A helical minibinder against a MarR-type helix-turn-helix protein

The target was an HTH marR-type domain-containing protein, with this sequence: MRSDKQGNGTQASGARFVDDYLAYLLAQASQRISAEFHQQVKAAGLSVTEWRVLASLEGSAGETIGDLAVLAITKQPTLSKVVQRMETEGLVARSGVRADRRQTRVVITTKGRHLIGALCEQAMQHQKAVLAPFGEDQAALLIDMLRRLMAEHVPLDLPLDADE

The starting design was a 68-residue minibinder: SIESRIQRIRAILRLLQSAMSPAADQLREARENGDEEAIERIEEELSTLIRAYDKIRRILRIAERAAQ

Folding the sequences together gives this model.
Amino acid sequence: MRSDKQGNGTQASGARFVDDYLAYLLAQASQRISAEFHQQVKAAGLSVTEWRVLASLEGSAGETIGDLAVLAITKQPTLSKVVQRMETEGLVARSGVRADRRQTRVVITTKGRHLIGALCEQAMQHQKAVLAPFGEDQAALLIDMLRRLMAEHVPLDLPLDADE
Amino acid sequence: SIESRIQRIRAILRLLQSAMSPAADQLREARENGDEEAIERIEEELSTLIRAYDKIRRILRIAERAAQ
Repeated sequence: MRSDKQGNGTQASGARFVDDYLAYLLAQASQRISAEFHQQVKAAGLSVTEWRVLASLEGSAGETIGDLAVLAITKQPTLSKVVQRMETEGLVARSGVRADRRQTRVVITTKGRHLIGALCEQAMQHQKAVLAPFGEDQAALLIDMLRRLMAEHVPLDLPLDADE
Repeated sequence: SIESRIQRIRAILRLLQSAMSPAADQLREARENGDEEAIERIEEELSTLIRAYDKIRRILRIAERAAQ
């Protein structure tokens, strides 16, 4: 079998602007990979927003509603309703009696931690499967490069909603 | 070594976080029972745990930068 033609291909990756545009590639890859896992989230009885809230609380001391809205990529009014429902379900608790939402934190319960632990394990198995075609070395390199990109581009005032 | 110190700091954070979820459970139970004294006590306990966690988390970030 002869060698691969990719060494001189003008159509391999650059036919359209977005085919080599980093932000587009990241957004599309994230959406496609996440959509595969969201079926497992629904099977666990959670909405995507509830999954993101619990995942954001994993390894955290609790988060304000404002911070959770940014982390879970949703609007504050919608998030407030979701958090209230999650409290009723026993997954989280708010840390104070004051009406000042800027200081009140959403804290994960024991039930919430057990649920998110199982889902995070499944998410890491899904990630391993997604990255398996690249082999261990390239998968580890990709993760490291993404972490370094995030570290160099601090989101001081950038929205997490991905329409940019 | 700095790596050993980082691991000890992470262990402290895990212990603090492990105390928060039971406190959150107790707070929910106290609210369901209308136990205002317990609610106030547990909310102060959670506030204390959160502040301690935040302080130690900042120490970890400094130690992690020093290790790079």

It lay against the target with two helices. From the first, Gln17 and Met20 met the target's Gly59–Ala61 loop, Ala24 rested against target Val107 and Thr109, and Ser21, Asp25, Arg28 and Arg31 hydrogen bonded to the target backbone at Ile108, Thr110, Glu87 and Arg94, respectively. From the second, Leu46 touched target Ser95, Tyr53 reached the same loop, and Ile50 and Asp54 engaged target Arg105.

All structures and outcomes here are computed predictions, and none has been checked by experiment. Every mutation was in the binder, and each variant was compared with the parent sequence, the best design up to that point.

Met20Ala/Ser47Asp had a positive predicted effect and became the parent sequence. Alanine kept methionine's contact with target Ala61, while position 47 had no lasting target contact either way. Binder Gln17, Leu27 and Leu46 picked up contacts with target Ser60, Ser95 and Val107, respectively. A smaller residue 20 may have let the helices settle closer, though Asp47 could also have contributed.

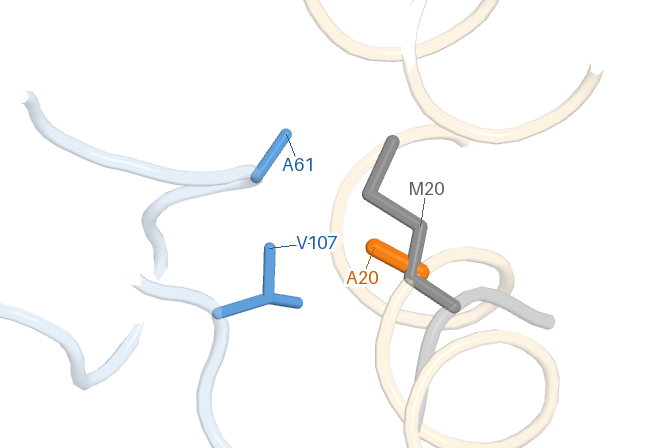
Met20Ala near target Ala61 and Val107, with the old side chain gray, the new one orange and target residues blue. The close-ups each come from a single predicted structure, whose polar contacts are dashed; the description keeps to bonds found in a majority of the models.

For Leu27Met/Arg31Trp, the predicted effect was strongly negative. Leu27 had rested against target Ser95, which methionine only grazed. In the parent, Arg31 formed a salt bridge with target Glu87 as well as its bond to the Arg94 backbone; tryptophan made neither and lay against target Arg98. Losing those polar anchors probably outweighed a new salt bridge from binder Glu36 to Arg98.

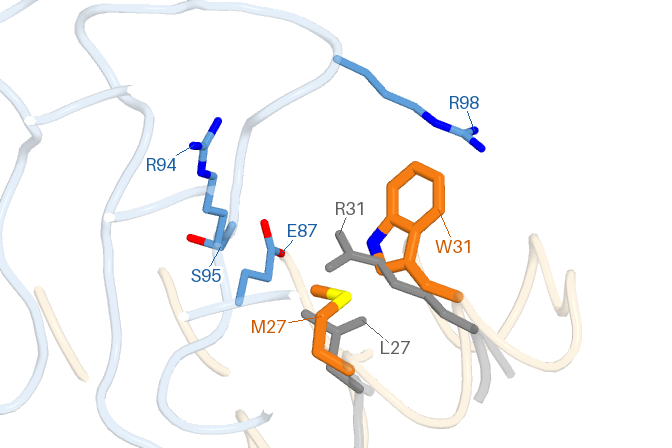
Leu27Met/Arg31Trp with target Glu87, Arg94, Ser95 and Arg98.

Ala24Leu/Arg28Ala produced a large negative predicted effect, and the binder could no longer be placed reliably. Ala24 had sat against target Val107 and Thr109, where leucine may not fit. Shortening Arg28 also removed a side chain that had reached target Glu87, Gly90 and Ala93, so either change could have been responsible.

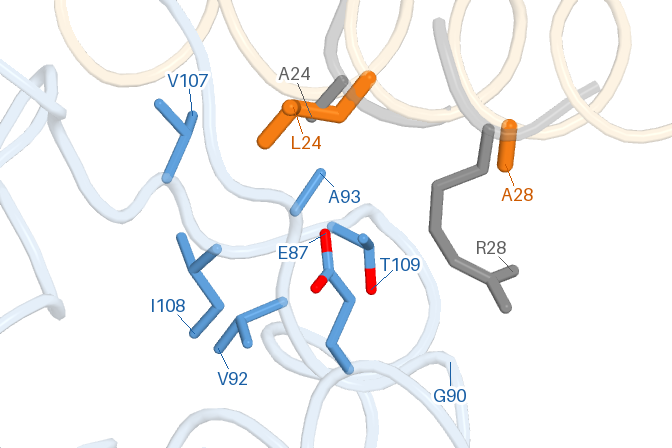
Ala24Leu/Arg28Ala overlaid on the parent's pose, near target Glu87, Ala93, Val107 and Thr109.

With Leu27Phe/Arg58Ala, the prediction was sharply negative. Phenylalanine touched target Ser95 as leucine had, and position 58 made no persistent contact before or after. Binder Arg31, however, lost its hydrogen bond to the target's Arg94 backbone, perhaps disturbed by the ring one helical turn away.

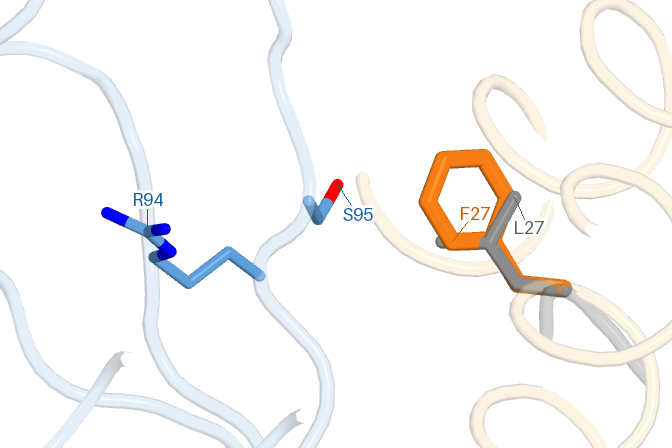
Leu27Phe beside target Arg94 and Ser95.

The predicted effect of Ala24Gln/Glu40Asp was strongly negative, leaving no dependable binding pose. Glu40 had only brushed target Arg98, which made position 24 the likelier cause. As with leucine, a longer side chain there would probably crowd target Val107 and Thr109.

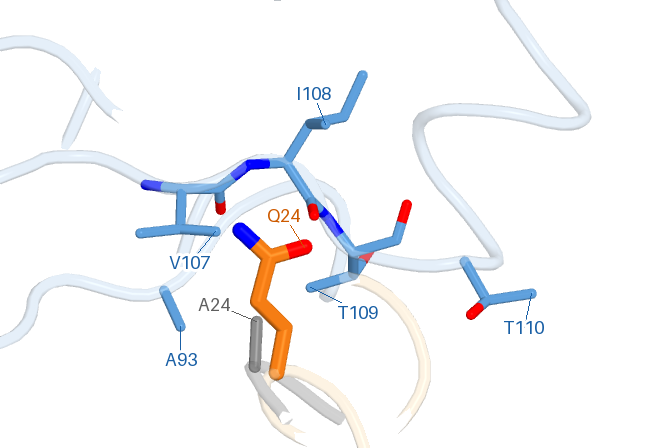
Ala24Gln overlaid on the parent's pose, near target Val107, Ile108 and Thr109.

Gln17His/Leu46Glu had a large negative predicted effect, with the binder's position left uncertain. Gln17 had lain along target Gly59 and Ser60, and Leu46 against target Ser95 and Val107. Putting a carboxylate beside valine could be costly, but so could replacing a flexible amide with a ring at the loop.

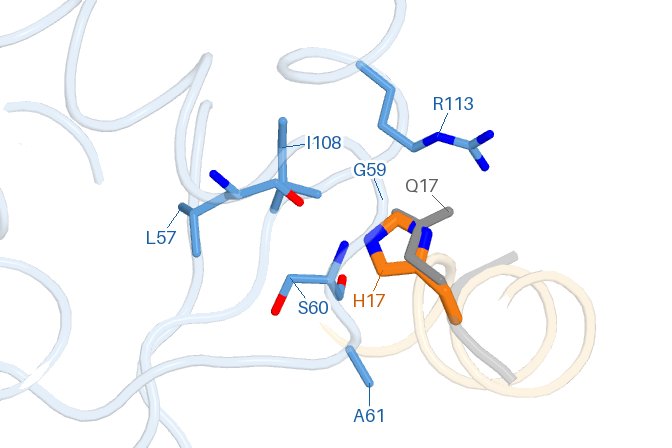
Gln17His overlaid on the parent's pose, near target Gly59, Ser60 and Ala61.

Leu16Ile/Leu27Phe was negative in its predicted effect. Neither residue at position 16 engaged the target, and Phe27 again retained the contact with target Ser95. This time binder Arg31 lost its salt bridge to target Glu87. Both Phe27 variants thus cost Arg31 an interaction, suggesting that the ring interfered with this neighbor.

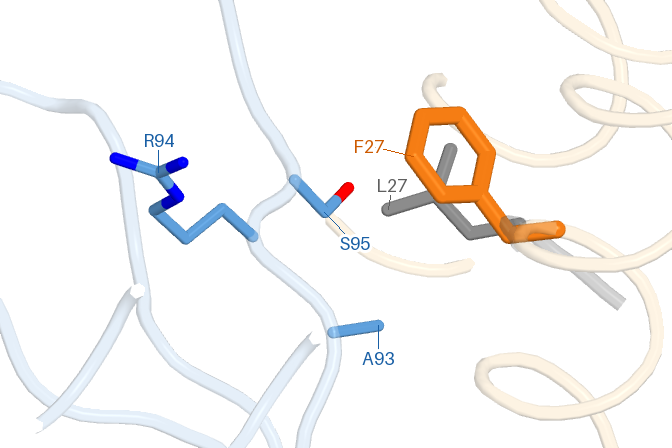
Leu27Phe with target Ala93, Arg94 and Ser95.

Ile50Thr/Lys55Gly gave a strongly negative prediction, and no reliable pose emerged. Ile50 had spanned target Ala61 and Arg105, a gap that the smaller threonine may have filled poorly. Lys55 had no regular target contact, but glycine could have destabilized the second helix.

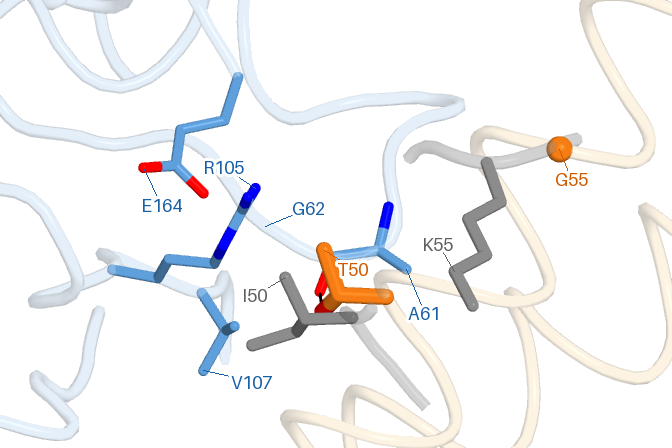
Ile50Thr/Lys55Gly with target Ala61, Gly62, Arg105 and Val107.

For Ser18Gln/Tyr53Asn, the predicted effect was about neutral, and the parent sequence was retained. Position 18 skimmed target Arg113 with either residue. Asn53 still touched target Ala61 but gave up tyrosine's contact with Ser60 and its bond to the Gly59 backbone. Binder Gln17 and Arg57 now bonded to that backbone, and Arg57 paired with target Glu63, possibly making up the loss.

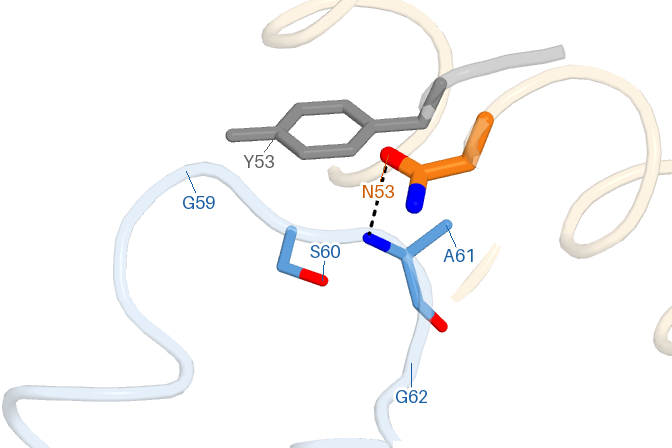
Tyr53Asn beside target Gly59, Ser60, Ala61 and Gly62.

Asp25Gly/Glu40Gln had a strongly negative predicted effect. Asp25 had hydrogen bonded to both the backbone and side chain of target Thr110, near the start of a helix, where a carboxylate is well suited to exposed amide groups. Glycine merely grazed target Thr109, and Gln40 lost the faint touch with target Arg98. New polar contacts from binder Ser21, Arg28 and Arg57 apparently could not compensate.

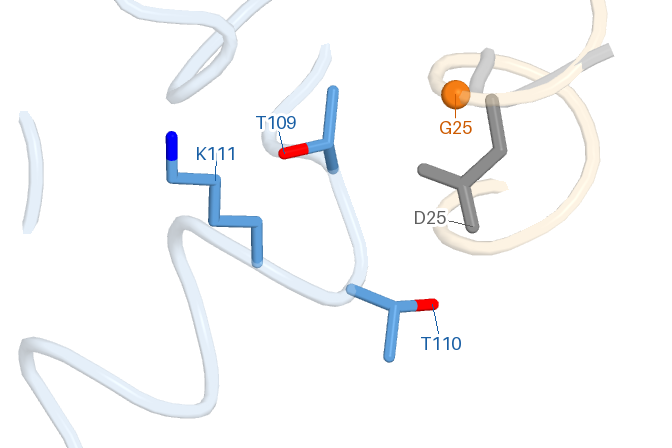
Asp25Gly with target Thr109, Thr110 and Lys111.

The prediction for Ala20Leu/Ser21Glu was heavily negative. Leu20 still met target Ala61, and Glu21 lay against target Ile108, Thr109 and Arg113, but serine's hydrogen bond to the Ile108 backbone was gone. Binder Gln17 also left the target loop, and Leu46 lost target Val107. The two larger side chains may have propped the interface open.

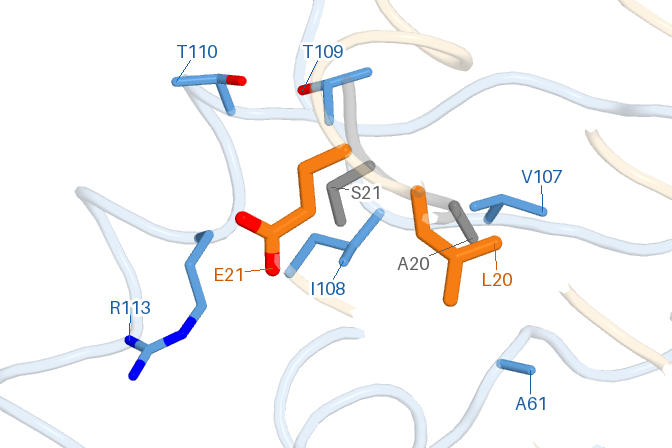
Ala20Leu/Ser21Glu with target Ala61, Ile108, Thr109 and Arg113.

With Ala20Phe/Gln68Ile, the predicted effect was negative. The terminal residue 68 had no sustained target contact in either form. Phe20 reached target Val107 as well as Ala61, and binder Gln17 gained a bond to the target's Gly59 backbone. Yet binder Ser21, Leu27 and Leu46 lost target Arg113, Ser95 and Val107, respectively, so bulk at 20 seemed to come at its neighbors' expense.

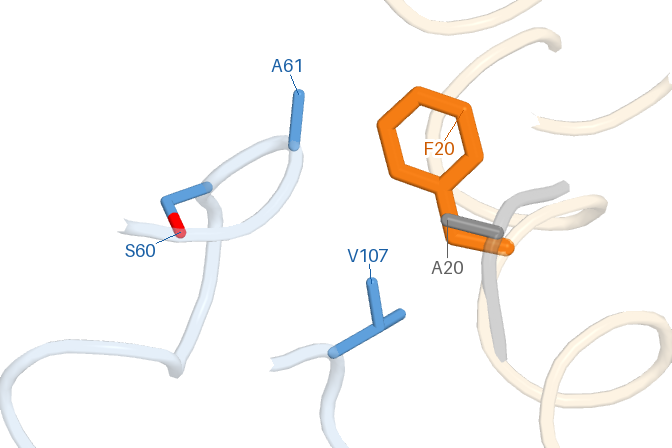
Ala20Phe with target Ser60, Ala61 and Val107.

Ile50Lys/Tyr53His brought a large negative predicted effect and no trustworthy pose. Ile50 had contacted target Ala61 and Arg105, and Tyr53 the Gly59–Ala61 loop. Since an earlier variant had tolerated losing the tyrosine, lysine was the stronger suspect: it would put a positive charge next to Arg105.

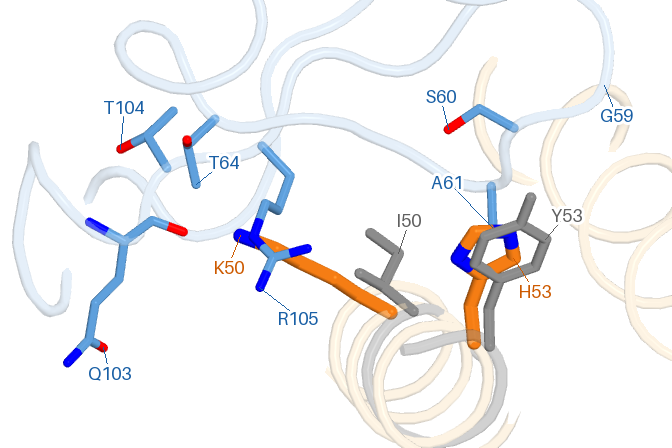
Ile50Lys/Tyr53His overlaid on the parent's pose, near target Gly59, Ser60, Ala61 and Arg105.

Asp54Gln/Arg58Met was strongly negative in its predicted effect, and the binder found no well-defined position. Neutral glutamine could not reproduce Asp54's salt bridge with target Arg105, a plausible cause. Arg58 had no stable target contact, although both variants that replaced it fared badly, so an indirect role remained possible.

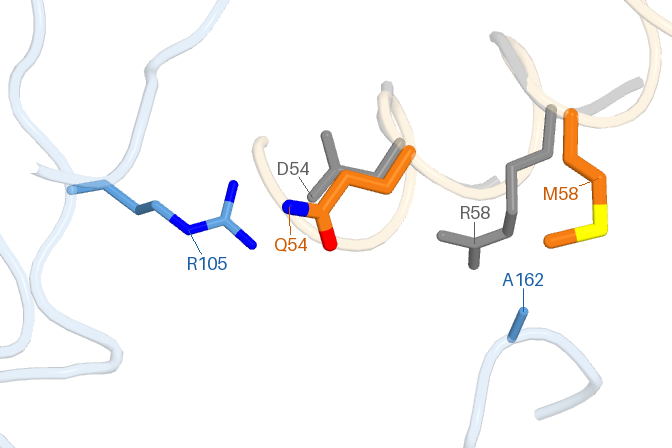
Asp54Gln/Arg58Met overlaid on the parent's pose, near target Arg105 and Ala162.

For Arg28Leu/Ile50His, the predicted effect was positive, and both mutations entered the parent sequence. Leu28 gave up arginine's bond to the target's Glu87 backbone but lay against Glu87, Gly90 and Ala93, a patch that may suit a compact nonpolar group. His50 kept isoleucine's contacts with target Ala61 and Arg105 and added a hydrogen bond to the Ala61 backbone, plausibly supplying both bulk and a polar group with little charge. Binder Glu36 gained a salt bridge to target Arg98, while Leu46 lost target Val107 and Tyr53 bonded to target Ser60 instead of Gly59. Neither mutation was tried alone, so the gain belonged to the pair.

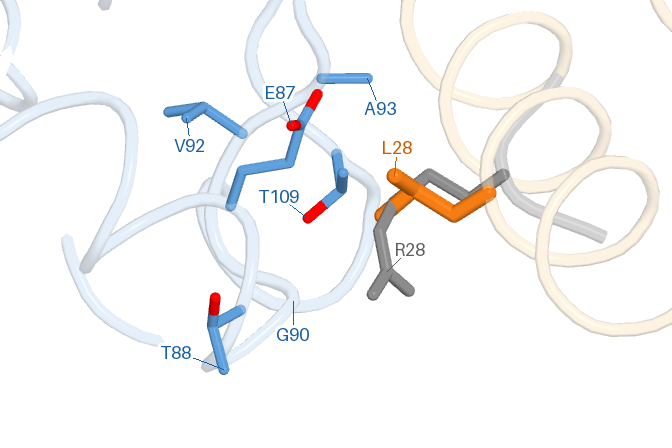
Arg28Leu with target Glu87, Gly90 and Ala93.

Ser18Thr/Tyr53His left the prediction essentially unchanged and was not adopted. Threonine, like serine, only brushed target Arg113. His53 kept target Ala61 but lost tyrosine's contact and hydrogen bond with Ser60. Binder Gln17 bonded to the backbone of target Leu57 and Leu46 regained target Val107, which may have balanced the exchange.

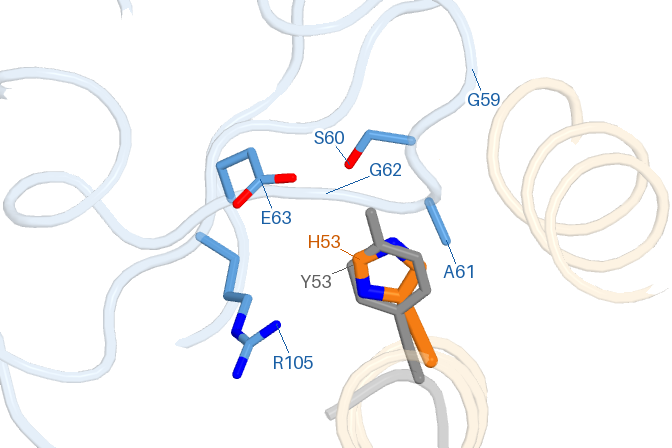
Tyr53His with target Gly59, Ser60, Ala61 and Gly62.

Arg31Lys/Leu46Ala had a negative predicted effect. Lysine preserved both the salt bridge with target Glu87 and the bond to the Arg94 backbone, whereas alanine scarcely reached target Ser95, which Leu46 had covered. Binder Leu28 gained target Thr109, but Glu36 lost its pairing with target Arg98. The shortened residue 46 seemed the likelier source of the decline.

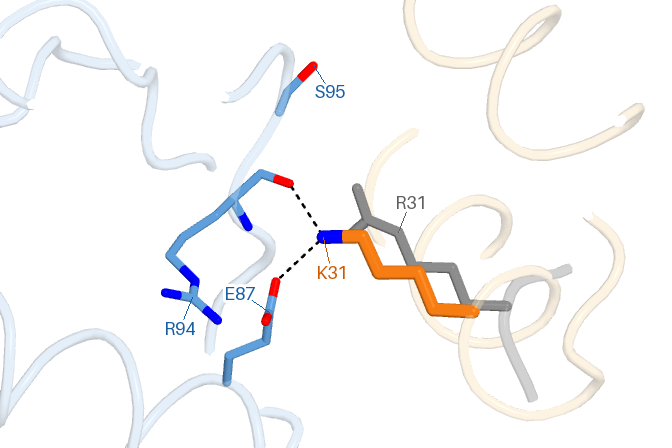
Arg31Lys with target Glu87, Arg94 and Ser95.

The predicted effect of Glu44Asp/Tyr53His was close to neutral, so the parent sequence stayed. Position 44 held no lasting target contact, and His53 again kept only target Ala61, with the same gains at binder Gln17 and Leu46. Binder Glu36 lost target Arg98, and binder Arg10 came near the like-charged target Arg147, without an evident net cost.

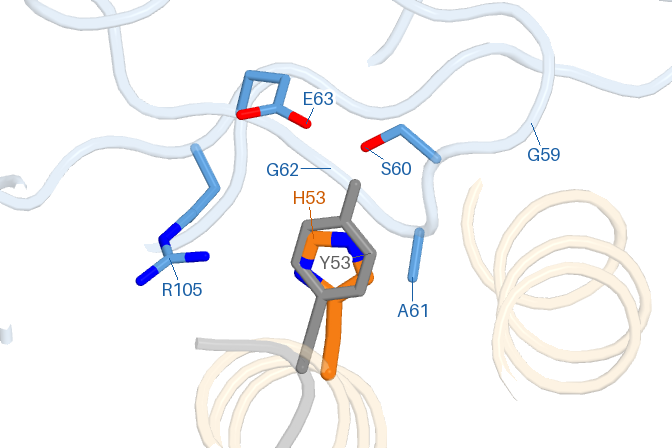
Tyr53His beside target Ser60, Ala61 and Glu63.

The best design overall carried Met20Ala/Ser47Asp/Arg28Leu/Ile50His. Its predicted improvement over the start was large, and its interface was modelled with confidence.

Its sequence was: SIESRIQRIRAILRLLQSAASPAADQLLEARENGDEEAIERIEEELDTLHRAYDKIRRILRIAERAAQ

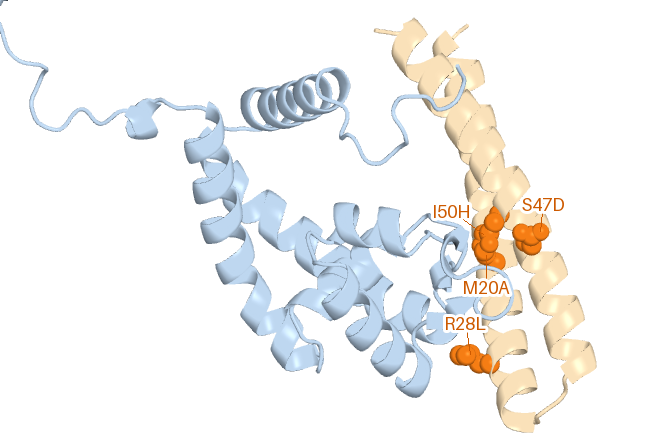
The whole final complex, with the target pale blue, the binder pale orange and side chains that differ from the start as orange spheres.

Because mutations always came in pairs, the preferences of single positions remained inferences. The predictions favored a close-fitting first helix, with alanine at binder positions 20 and 24 facing target Ala61, Val107 and Thr109; every variant that enlarged either alanine fared worse. Around that center, they favored Gln17 along the target loop, Ser21 bonding to the Ile108 backbone, Asp25 bonding to Thr110, and a positive side chain at 31 reaching Glu87 and the Arg94 backbone. Leucine suited binder positions 27 and 46 against target Ser95, and position 28 over target Gly90 and Ala93.

On the second helix, the predictions favored histidine at 50, between target Ala61 and Arg105, with Asp54 countering that arginine's charge. Binder positions 18 and 53 were more forgiving, the latter accepting asparagine or histidine. The changes to avoid, on this computed evidence, were added bulk at 20, 21 or 24, an aromatic ring at 27 or 31, threonine or lysine at 50, alanine or glutamate at 46, and removal of the carboxylates at 25 and 54.